Scientist: The target is a DUF488 family protein from Corynebacterium, with this sequence: MSLENRVTNPDGSITAVPVASYPVRRHEILLFRVFDVRGEQGGEGTARPAAFSVLADRLWPRGISKEDLQPDLWEKQLCPSKELREEFHDGLSFDEFSQRYRSELDQRAANGELADAMTTLSKAAGQGNIALLFAGKDTEHTHARVLAQWLVEAVSADADS

The starting minibinder is: MKFEIDESVFDTEEAKKAYKEIRKILKEIAEKYPDKAGALARLYFRMVALIDFGVTDLEKLKKLLEKRFERVLKQ

The predicted pose of the binder on its target:
Amino acid sequence: MSLENRVTNPDGSITAVPVASYPVRRHEILLFRVFDVRGEQGGEGTARPAAFSVLADRLWPRGISKEDLQPDLWEKQLCPSKELREEFHDGLSFDEFSQRYRSELDQRAANGELADAMTTLSKAAGQGNIALLFAGKDTEHTHARVLAQWLVEAVSADADS
Amino acid sequence: MKFEIDESVFDTEEAKKAYKEIRKILKEIAEKYPDKAGALARLYFRMVALIDFGVTDLEKLKKLLEKRFERVLKQ
């Protein structure tokens, strides 16, 4: 309707268009804005991809009900810290934000804080695509790209093994 | 090494056995290279992913681990 990244197929069905994709194993990690994949009111079909969905934001997106999004995983330890998000909002460059967010993920991984989430994501990556969902308007300078690249390194069992 | 997972997350005894051996090797490496803890955590999760994907041959897993660990040392 007013959502930018949806296409209506010739048969009338709706497909969400990812803002980026990252190969992993035999599948992909796909980035979507939450507004492109949310369910429709009134019980019609959804543009929701056939993927394991991860809400990659610390806060629930405004104006979207739980019934309309239904992420398979919402783990705040995969998201930037509150402090780093505030610094980015306050003018920290995306390059420096990205470096510090990777360091946060590395530190949490080294501390064992990501073990359950990563076990879940590793199994999901073996079964199909993963969808990372984010609410921000800037699709180029988004933490979701940083997370996707970090996950590829952590869950890939690439063909050149 | 705080990023250990319990082997009960694996479905087969082959996977559990393979994981236990890989965990032992990575624990020894992590003790020698505390300055590489983040990279070793990523390597650890990658080895878990390989085992979940069905790679349970220990000699193959050790070769893949060594190849990746050499890259960690060169960074």

Colleague: Every structure and binding outcome we discuss is computed, not measured.

Scientist: Is the candidate with binder Val48 to Ala worse at binding the target than the starting design?

Colleague: Yes, it is predicted to be worse. Val48, in the binder's second helix, has no consistent target contact, yet with alanine the binder cannot be placed reliably. The contacts don't explain this, though valine may support the binder's own fold. The starting sequence remains the working design.

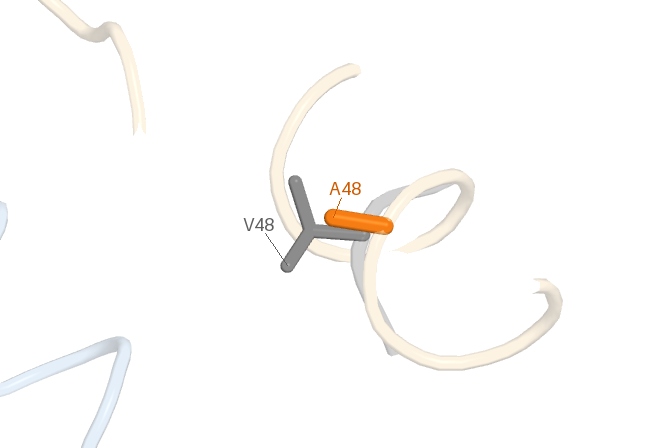
Binder Val48 to Ala, with the old side chain gray and the new one orange; target residues, blue in close-ups, are too distant to appear here. Throughout, dashed lines are the polar contacts of just the one model drawn; the description keeps to bonds found in a majority of the models.

Scientist: How would Lys2 to Leu together with Gly38 to Tyr change the interaction?

Colleague: It would weaken it, by prediction. Binder Lys2, in the opening loop, rests against target Asn111, while Gly38, in the second helix, grazes target Asp106 and Ala110. The candidate has no dependable bound arrangement. Tyrosine may be too bulky there, but the two effects cannot be separated. Neither substitution is kept.

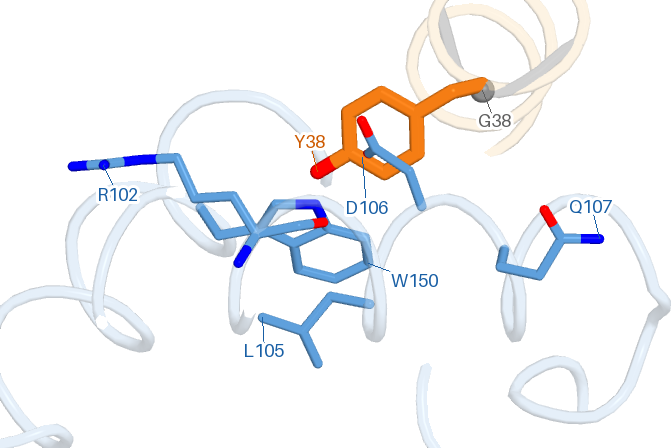
Binder Gly38 to Tyr, overlaid on the earlier design's pose, with target Arg102, Leu105, Asp106, Gln107 and Trp150.

Scientist: Would Asp52 to Gln make a stronger or a weaker candidate?

Colleague: Stronger, the predictions suggest. This second-helix position trades a salt bridge with target Lys123 for a hydrogen bond to target Ser122. Binder Lys2 gains a backbone hydrogen bond with target Ala110, and binder Ile5 meets target Thr119. Meanwhile, binder Phe3 leaves target Ala109, and binder Val9 loses its backbone bond to Lys123. A neutral amide may cost less to withdraw from water than a charge does. Gln52 enters the working design.

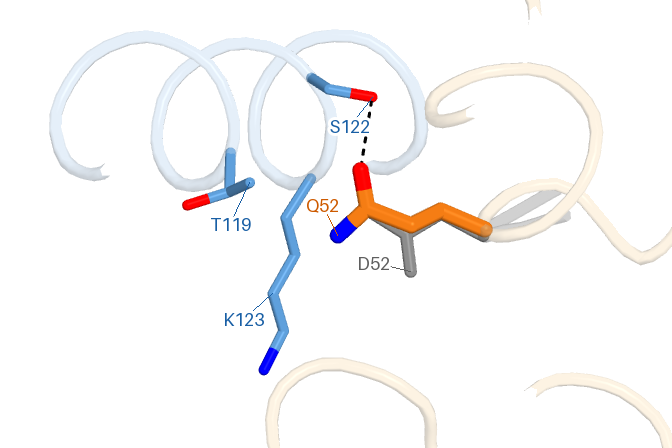
Binder Asp52 to Gln, with target Thr119, Ser122 and Lys123.

Scientist: Does Phe53 to Arg, next along that helix, weaken or strengthen binding?

Colleague: It strengthens predicted binding greatly. Phenylalanine lies against target Arg25, Ser122, Gly126 and Ala157. Arginine instead hydrogen-bonds to the backbone of target Ser122, Val155 and Ala157, although binder Arg46 stops leaning on target Ser156. Carbonyl oxygens near helix ends often lack partners, so a long hydrogen-bond donor plausibly suits this spot. Arg53 is carried forward.

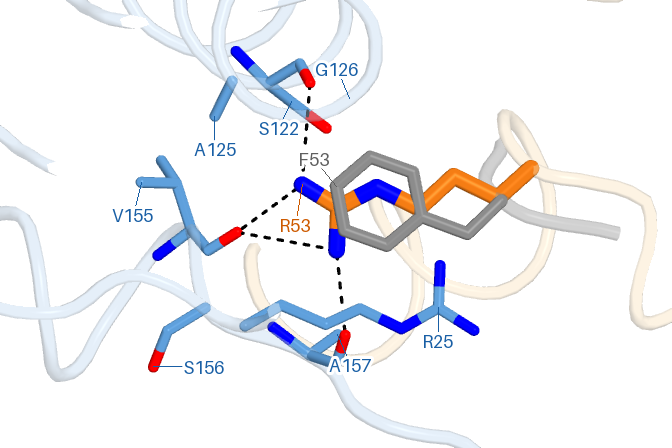
Binder Phe53 to Arg, with target Arg25, Ser122, Gly126, Val155 and Ala157.

Scientist: Which direction does affinity move with Arg53 to Met?

Colleague: Downward, in the predictions. Methionine touches target Arg25 and Ala157, but its side chain cannot donate arginine's hydrogen bonds. Binder Arg46 regains target Ser156 and bonds to the backbone of target Asp158, and binder Arg68 bonds to that of target Ser161, apparently without compensating. Length and flexibility alone seem insufficient, so Arg53 stays.

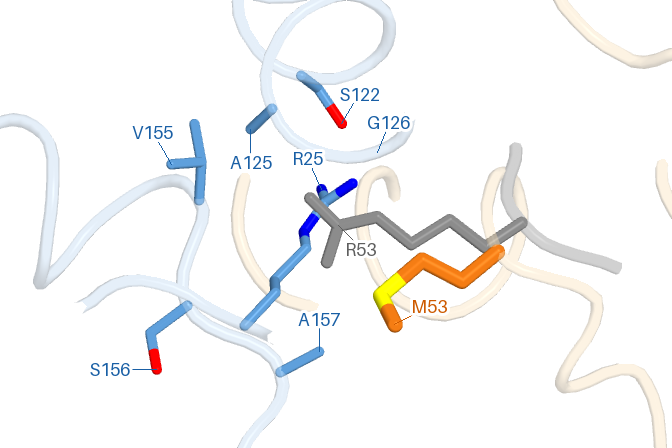
Binder Arg53 to Met, with target Arg25, Ser122, Val155 and Ala157.

Scientist: Is the candidate with Gly38 to Tyr and Ala49 to Met worse than the working design?

Colleague: Yes, its predicted binding is far worse. In the binder's second helix, Gly38 lightly touches target Asp106, and Ala49 skims target Ser122, Val155 and Ala157. With both enlarged, no trustworthy complex emerges. They may hold the helix away from the target, though neither can be blamed individually. Both are dropped.

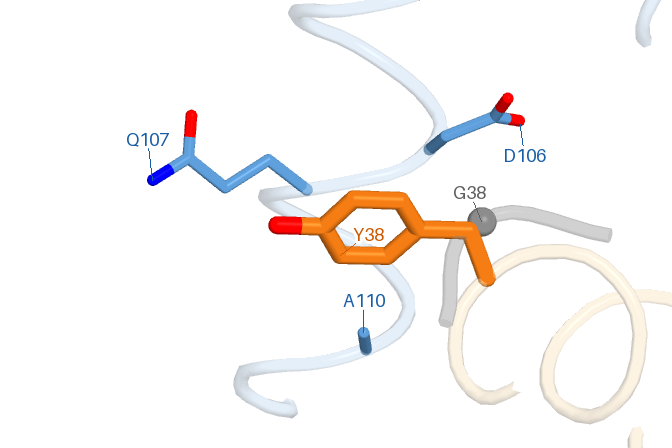
Binder Gly38 to Tyr, with target Asp106, Gln107 and Ala110.

Scientist: How would Gly38 to Asp with Ala41 to Glu change the interaction?

Colleague: It would be expected to weaken it sharply. Binder Ala41, also in the second helix, nestles against target Ala109 and Ala110, and binder Gly38 is near target Asp106. The candidate's placement is uncertain, so I can only infer that aspartate repels Asp106 or that glutamate fits poorly against the alanines. The working design stands.

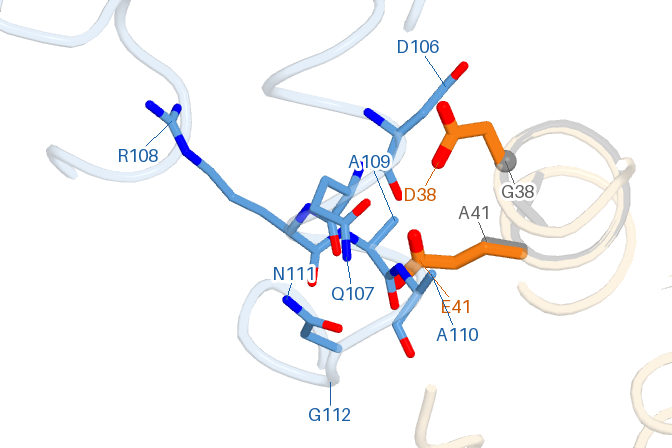
Binder Gly38 to Asp and Ala41 to Glu, overlaid on the earlier design's pose, with target Asp106, Ala109 and Ala110.

Scientist: Would Arg53 to Asp give a stronger or a weaker candidate?

Colleague: Much weaker, as modelled. Aspartate forms salt bridges with target Arg25 and Arg26 and touches target Ala157, while binder Phe45 shifts from target Ala115 to Ala154. But like methionine and phenylalanine, its side chain cannot donate hydrogen bonds to the target backbone. Those seem more valuable here than pairing charges, and Arg53 remains.

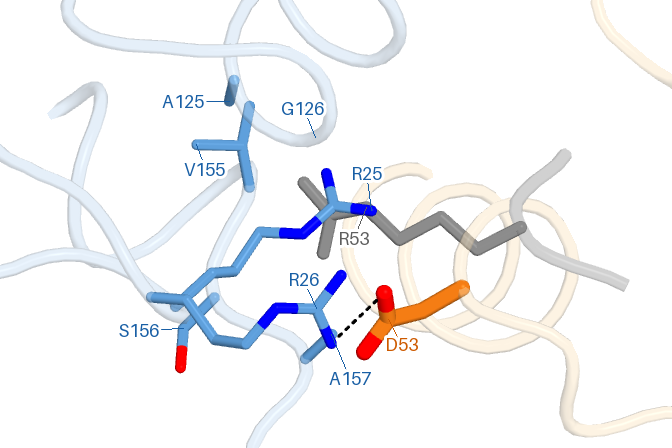
Binder Arg53 to Asp, with target Arg25, Arg26, Val155 and Ala157.

Scientist: Does Ala41 to Leu weaken or strengthen binding?

Colleague: It weakens computed binding severely. Alanine's methyl group fits against target Ala109 and Ala110, whereas leucine leaves the binder without a convincing position. Since leucine is also nonpolar, size is the likely problem. The binder keeps Ala41.

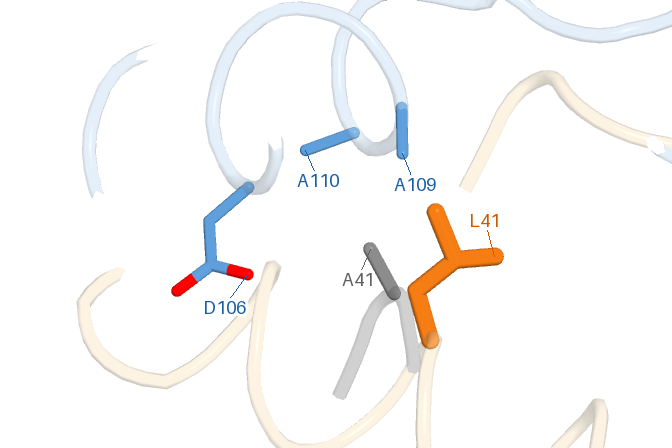
Binder Ala41 to Leu, with target Asp106, Ala109 and Ala110.

Scientist: Which way does affinity move with Met1 to Tyr?

Colleague: Steeply downward, by prediction. At the binder's tip, methionine lies against target Ala110, which tyrosine hardly reaches. A flexible chain may settle there more easily than a ring, but that small difference doesn't explain so large a drop. Met1 stays.

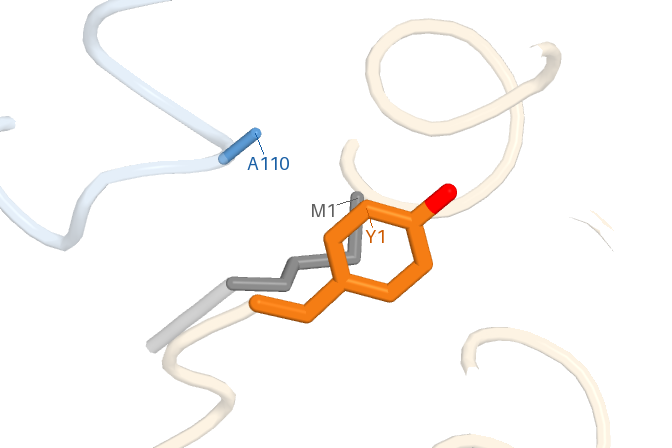
Binder Met1 to Tyr, with target Ala110.

Scientist: Is the Leu64 to Asp candidate worse at binding than the working design?

Colleague: Yes, far worse in the predictions. Leu64, in the binder's third helix, brushes Ala159 and Ser161 in the target's tail. Aspartate puts a negative charge near target Asp160, probably causing repulsion. Binder Arg46 gains a bond to the backbone of target Asp158, but binder Met1, Lys2 and Ile5 lose their packing against target Ala110, Asn111 and Thr119, respectively. Leu64 is retained.

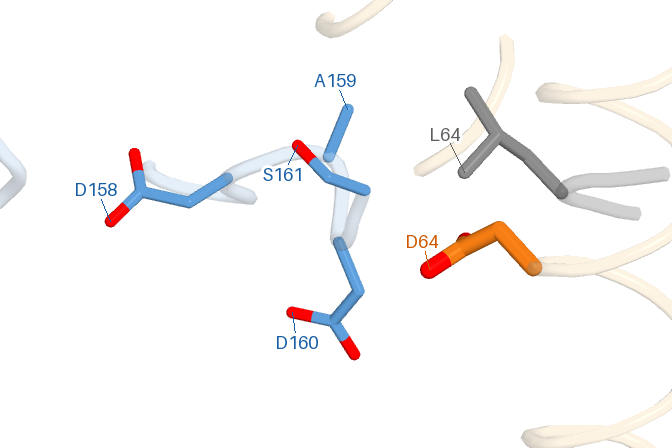
Binder Leu64 to Asp, with target Asp158, Ala159, Asp160 and Ser161.

Scientist: How would Leu64 to Val plus Arg68 to Ala change the interaction?

Colleague: It would weaken it greatly, as computed. These third-helix residues touch the target's tail only lightly, Leu64 at Ala159 and Ser161, and Arg68 at Ser161. Their shorter replacements make no lasting contact, and binder Arg53 loses its bond to the backbone of target Ser122. Reach may matter at either position or both. Neither substitution is kept.

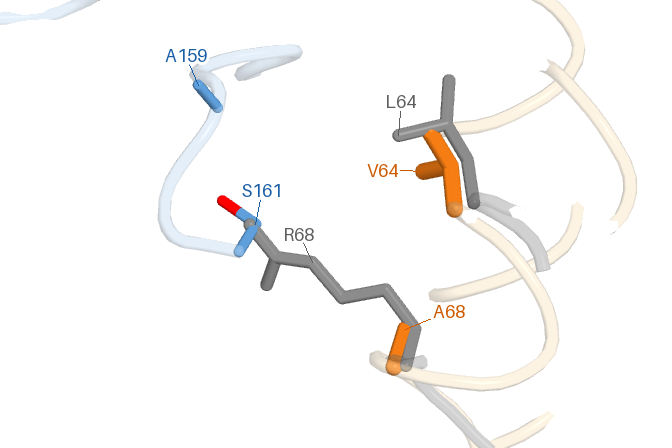
Binder Leu64 to Val and Arg68 to Ala, with target Ala159 and Ser161.

Scientist: Would Lys27 to Glu with Gln52 to Arg be a stronger or a weaker candidate?

Colleague: Far weaker, the modelling suggests. Position 27, in the binder's first helix, has no regular target contact either way. Arg52 preserves glutamine's bond to the backbone of target Thr119, but loses the one to target Ser122 and lies against target Lys123. Binder Arg53 also loses its Ser122 bond. Crowded positive charges could be responsible, though Glu27 may contribute. Both are discarded.

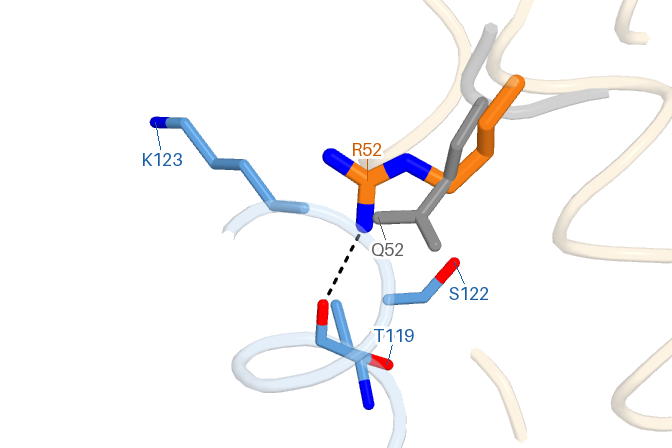
Binder Gln52 to Arg, with target Thr119, Ser122 and Lys123.

Scientist: Do Ala41 to Val and Phe45 to Asp together weaken or strengthen binding?

Colleague: They weaken predicted binding drastically. Phe45, in the binder's second helix, covers target Ala109, Ala115 and Met118, beside binder Ala41 on target Ala109 and Ala110. The candidate finds no reliable docking position. Aspartate would put a charge on a nonpolar patch, and branched valine may crowd a tight space; either could account for the loss. Neither goes forward.

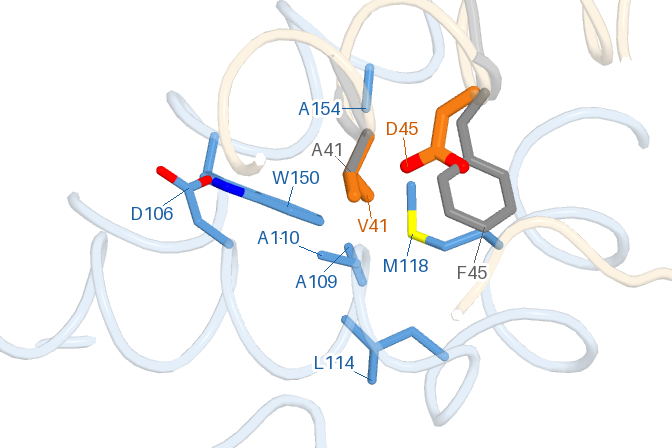
Binder Ala41 to Val and Phe45 to Asp, overlaid on the earlier design's pose, with target Ala109, Ala110, Met118 and Ala154.

Scientist: Which direction does affinity move with Glu4 to Pro and Gln52 to Leu?

Colleague: Upward, according to the predictions. In the binder's opening loop, Glu4 only grazes target Ala115, whereas proline settles against target Gly112 and Ala115. Leu52 gives up the hydrogen bonds to target Thr119 and Ser122 and rests against target Lys123. Binder Arg53 gains packing against target Ala157, while binder Ile5 leaves Thr119. Proline may stiffen the loop, and leucine may suit lysine's hydrocarbon stem, but neither earns separate credit. Both join the working design.

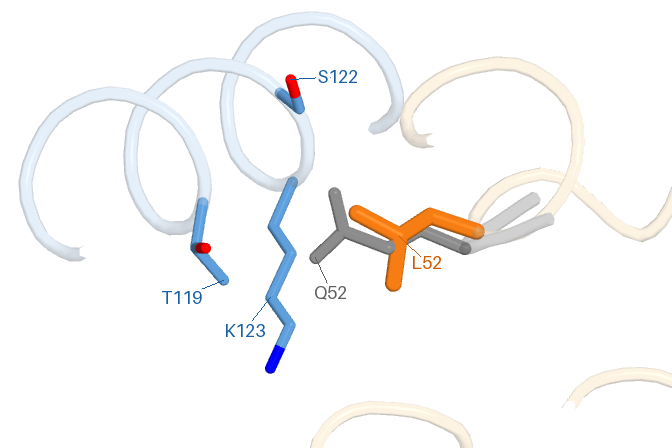
Binder Gln52 to Leu, with target Thr119, Ser122 and Lys123.

Scientist: Is the candidate with only Ala41 to Glu worse than this working design?

Colleague: Yes, it is expected to bind far worse. Alanine's fit against target Ala109 and Ala110 gives way to a complex with no settled arrangement. Glutamate is damaging here without any change at binder Gly38. Together with the leucine result, that suggests too little room, whatever the charge. Ala41 stays.

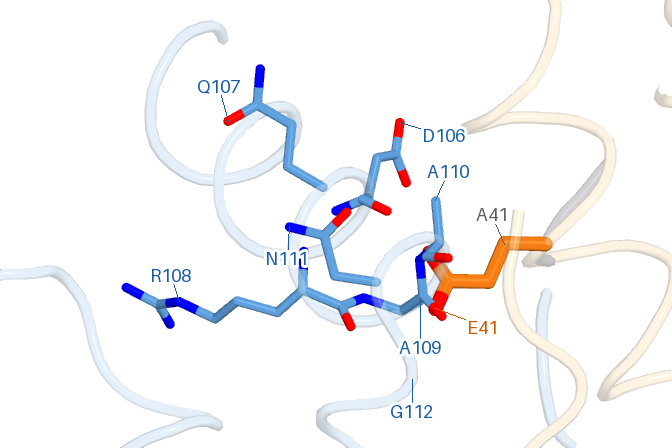
Binder Ala41 to Glu, overlaid on the earlier design's pose, with target Asp106, Ala109, Ala110 and Asn111.

Scientist: Which design is best overall?

Colleague: The one carrying Glu4 to Pro, Asp52 to Leu and Phe53 to Arg. It is predicted to bind far better than the start, with a confidently modelled interface. Its sequence is: MKFPIDESVFDTEEAKKAYKEIRKILKEIAEKYPDKAGALARLYFRMVALILRGVTDLEKLKKLLEKRFERVLKQ

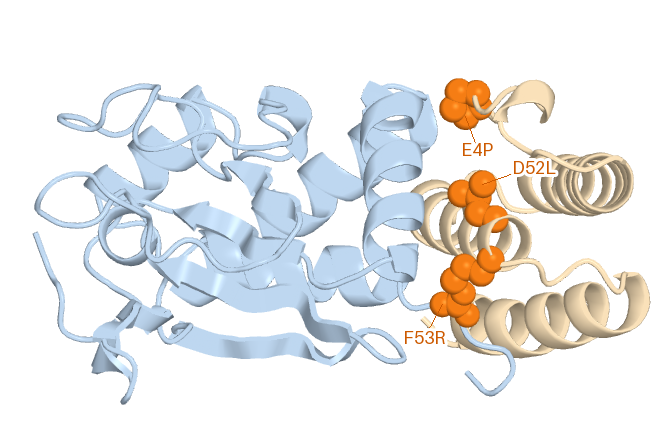
The whole final complex, with the target pale blue, the binder pale orange and the side chains that differ from the start as orange spheres.

Scientist: So what does this target want from a binder?

Colleague: The predictions favor a closely fitting second helix. Binder Ala41 supplies a small side chain against target Ala109 and Ala110, and binder Phe45 a large nonpolar one over target Ala109, Ala115 and Met118. Keeping binder Gly38 and Ala49 small looks prudent, although they, like Phe45, change only in paired substitutions.

Binder Arg42 forms salt bridges with target Asp106 and Glu153, binder Arg46 bonds to the target backbone around Glu153 to Ser156, and binder Leu50 meets target Ala157, but no candidate tests these positions.

At binder position 53, the predictions favor arginine over phenylalanine, methionine or aspartate. Its advantage first appears with hydrogen bonds to the target backbone, though its clearest contact in the final design is packing against target Ala157. At binder position 52 they favor an uncharged residue: glutamine, or leucine accompanied by Pro4. At the edges, they favor keeping binder Met1 against target Ala110, and binder Leu64 and Arg68 within reach of the target's tail.

They argue against bulk at binder position 41, an acid facing target Asp160, and trimming binder Val48 merely because it lacks a target contact.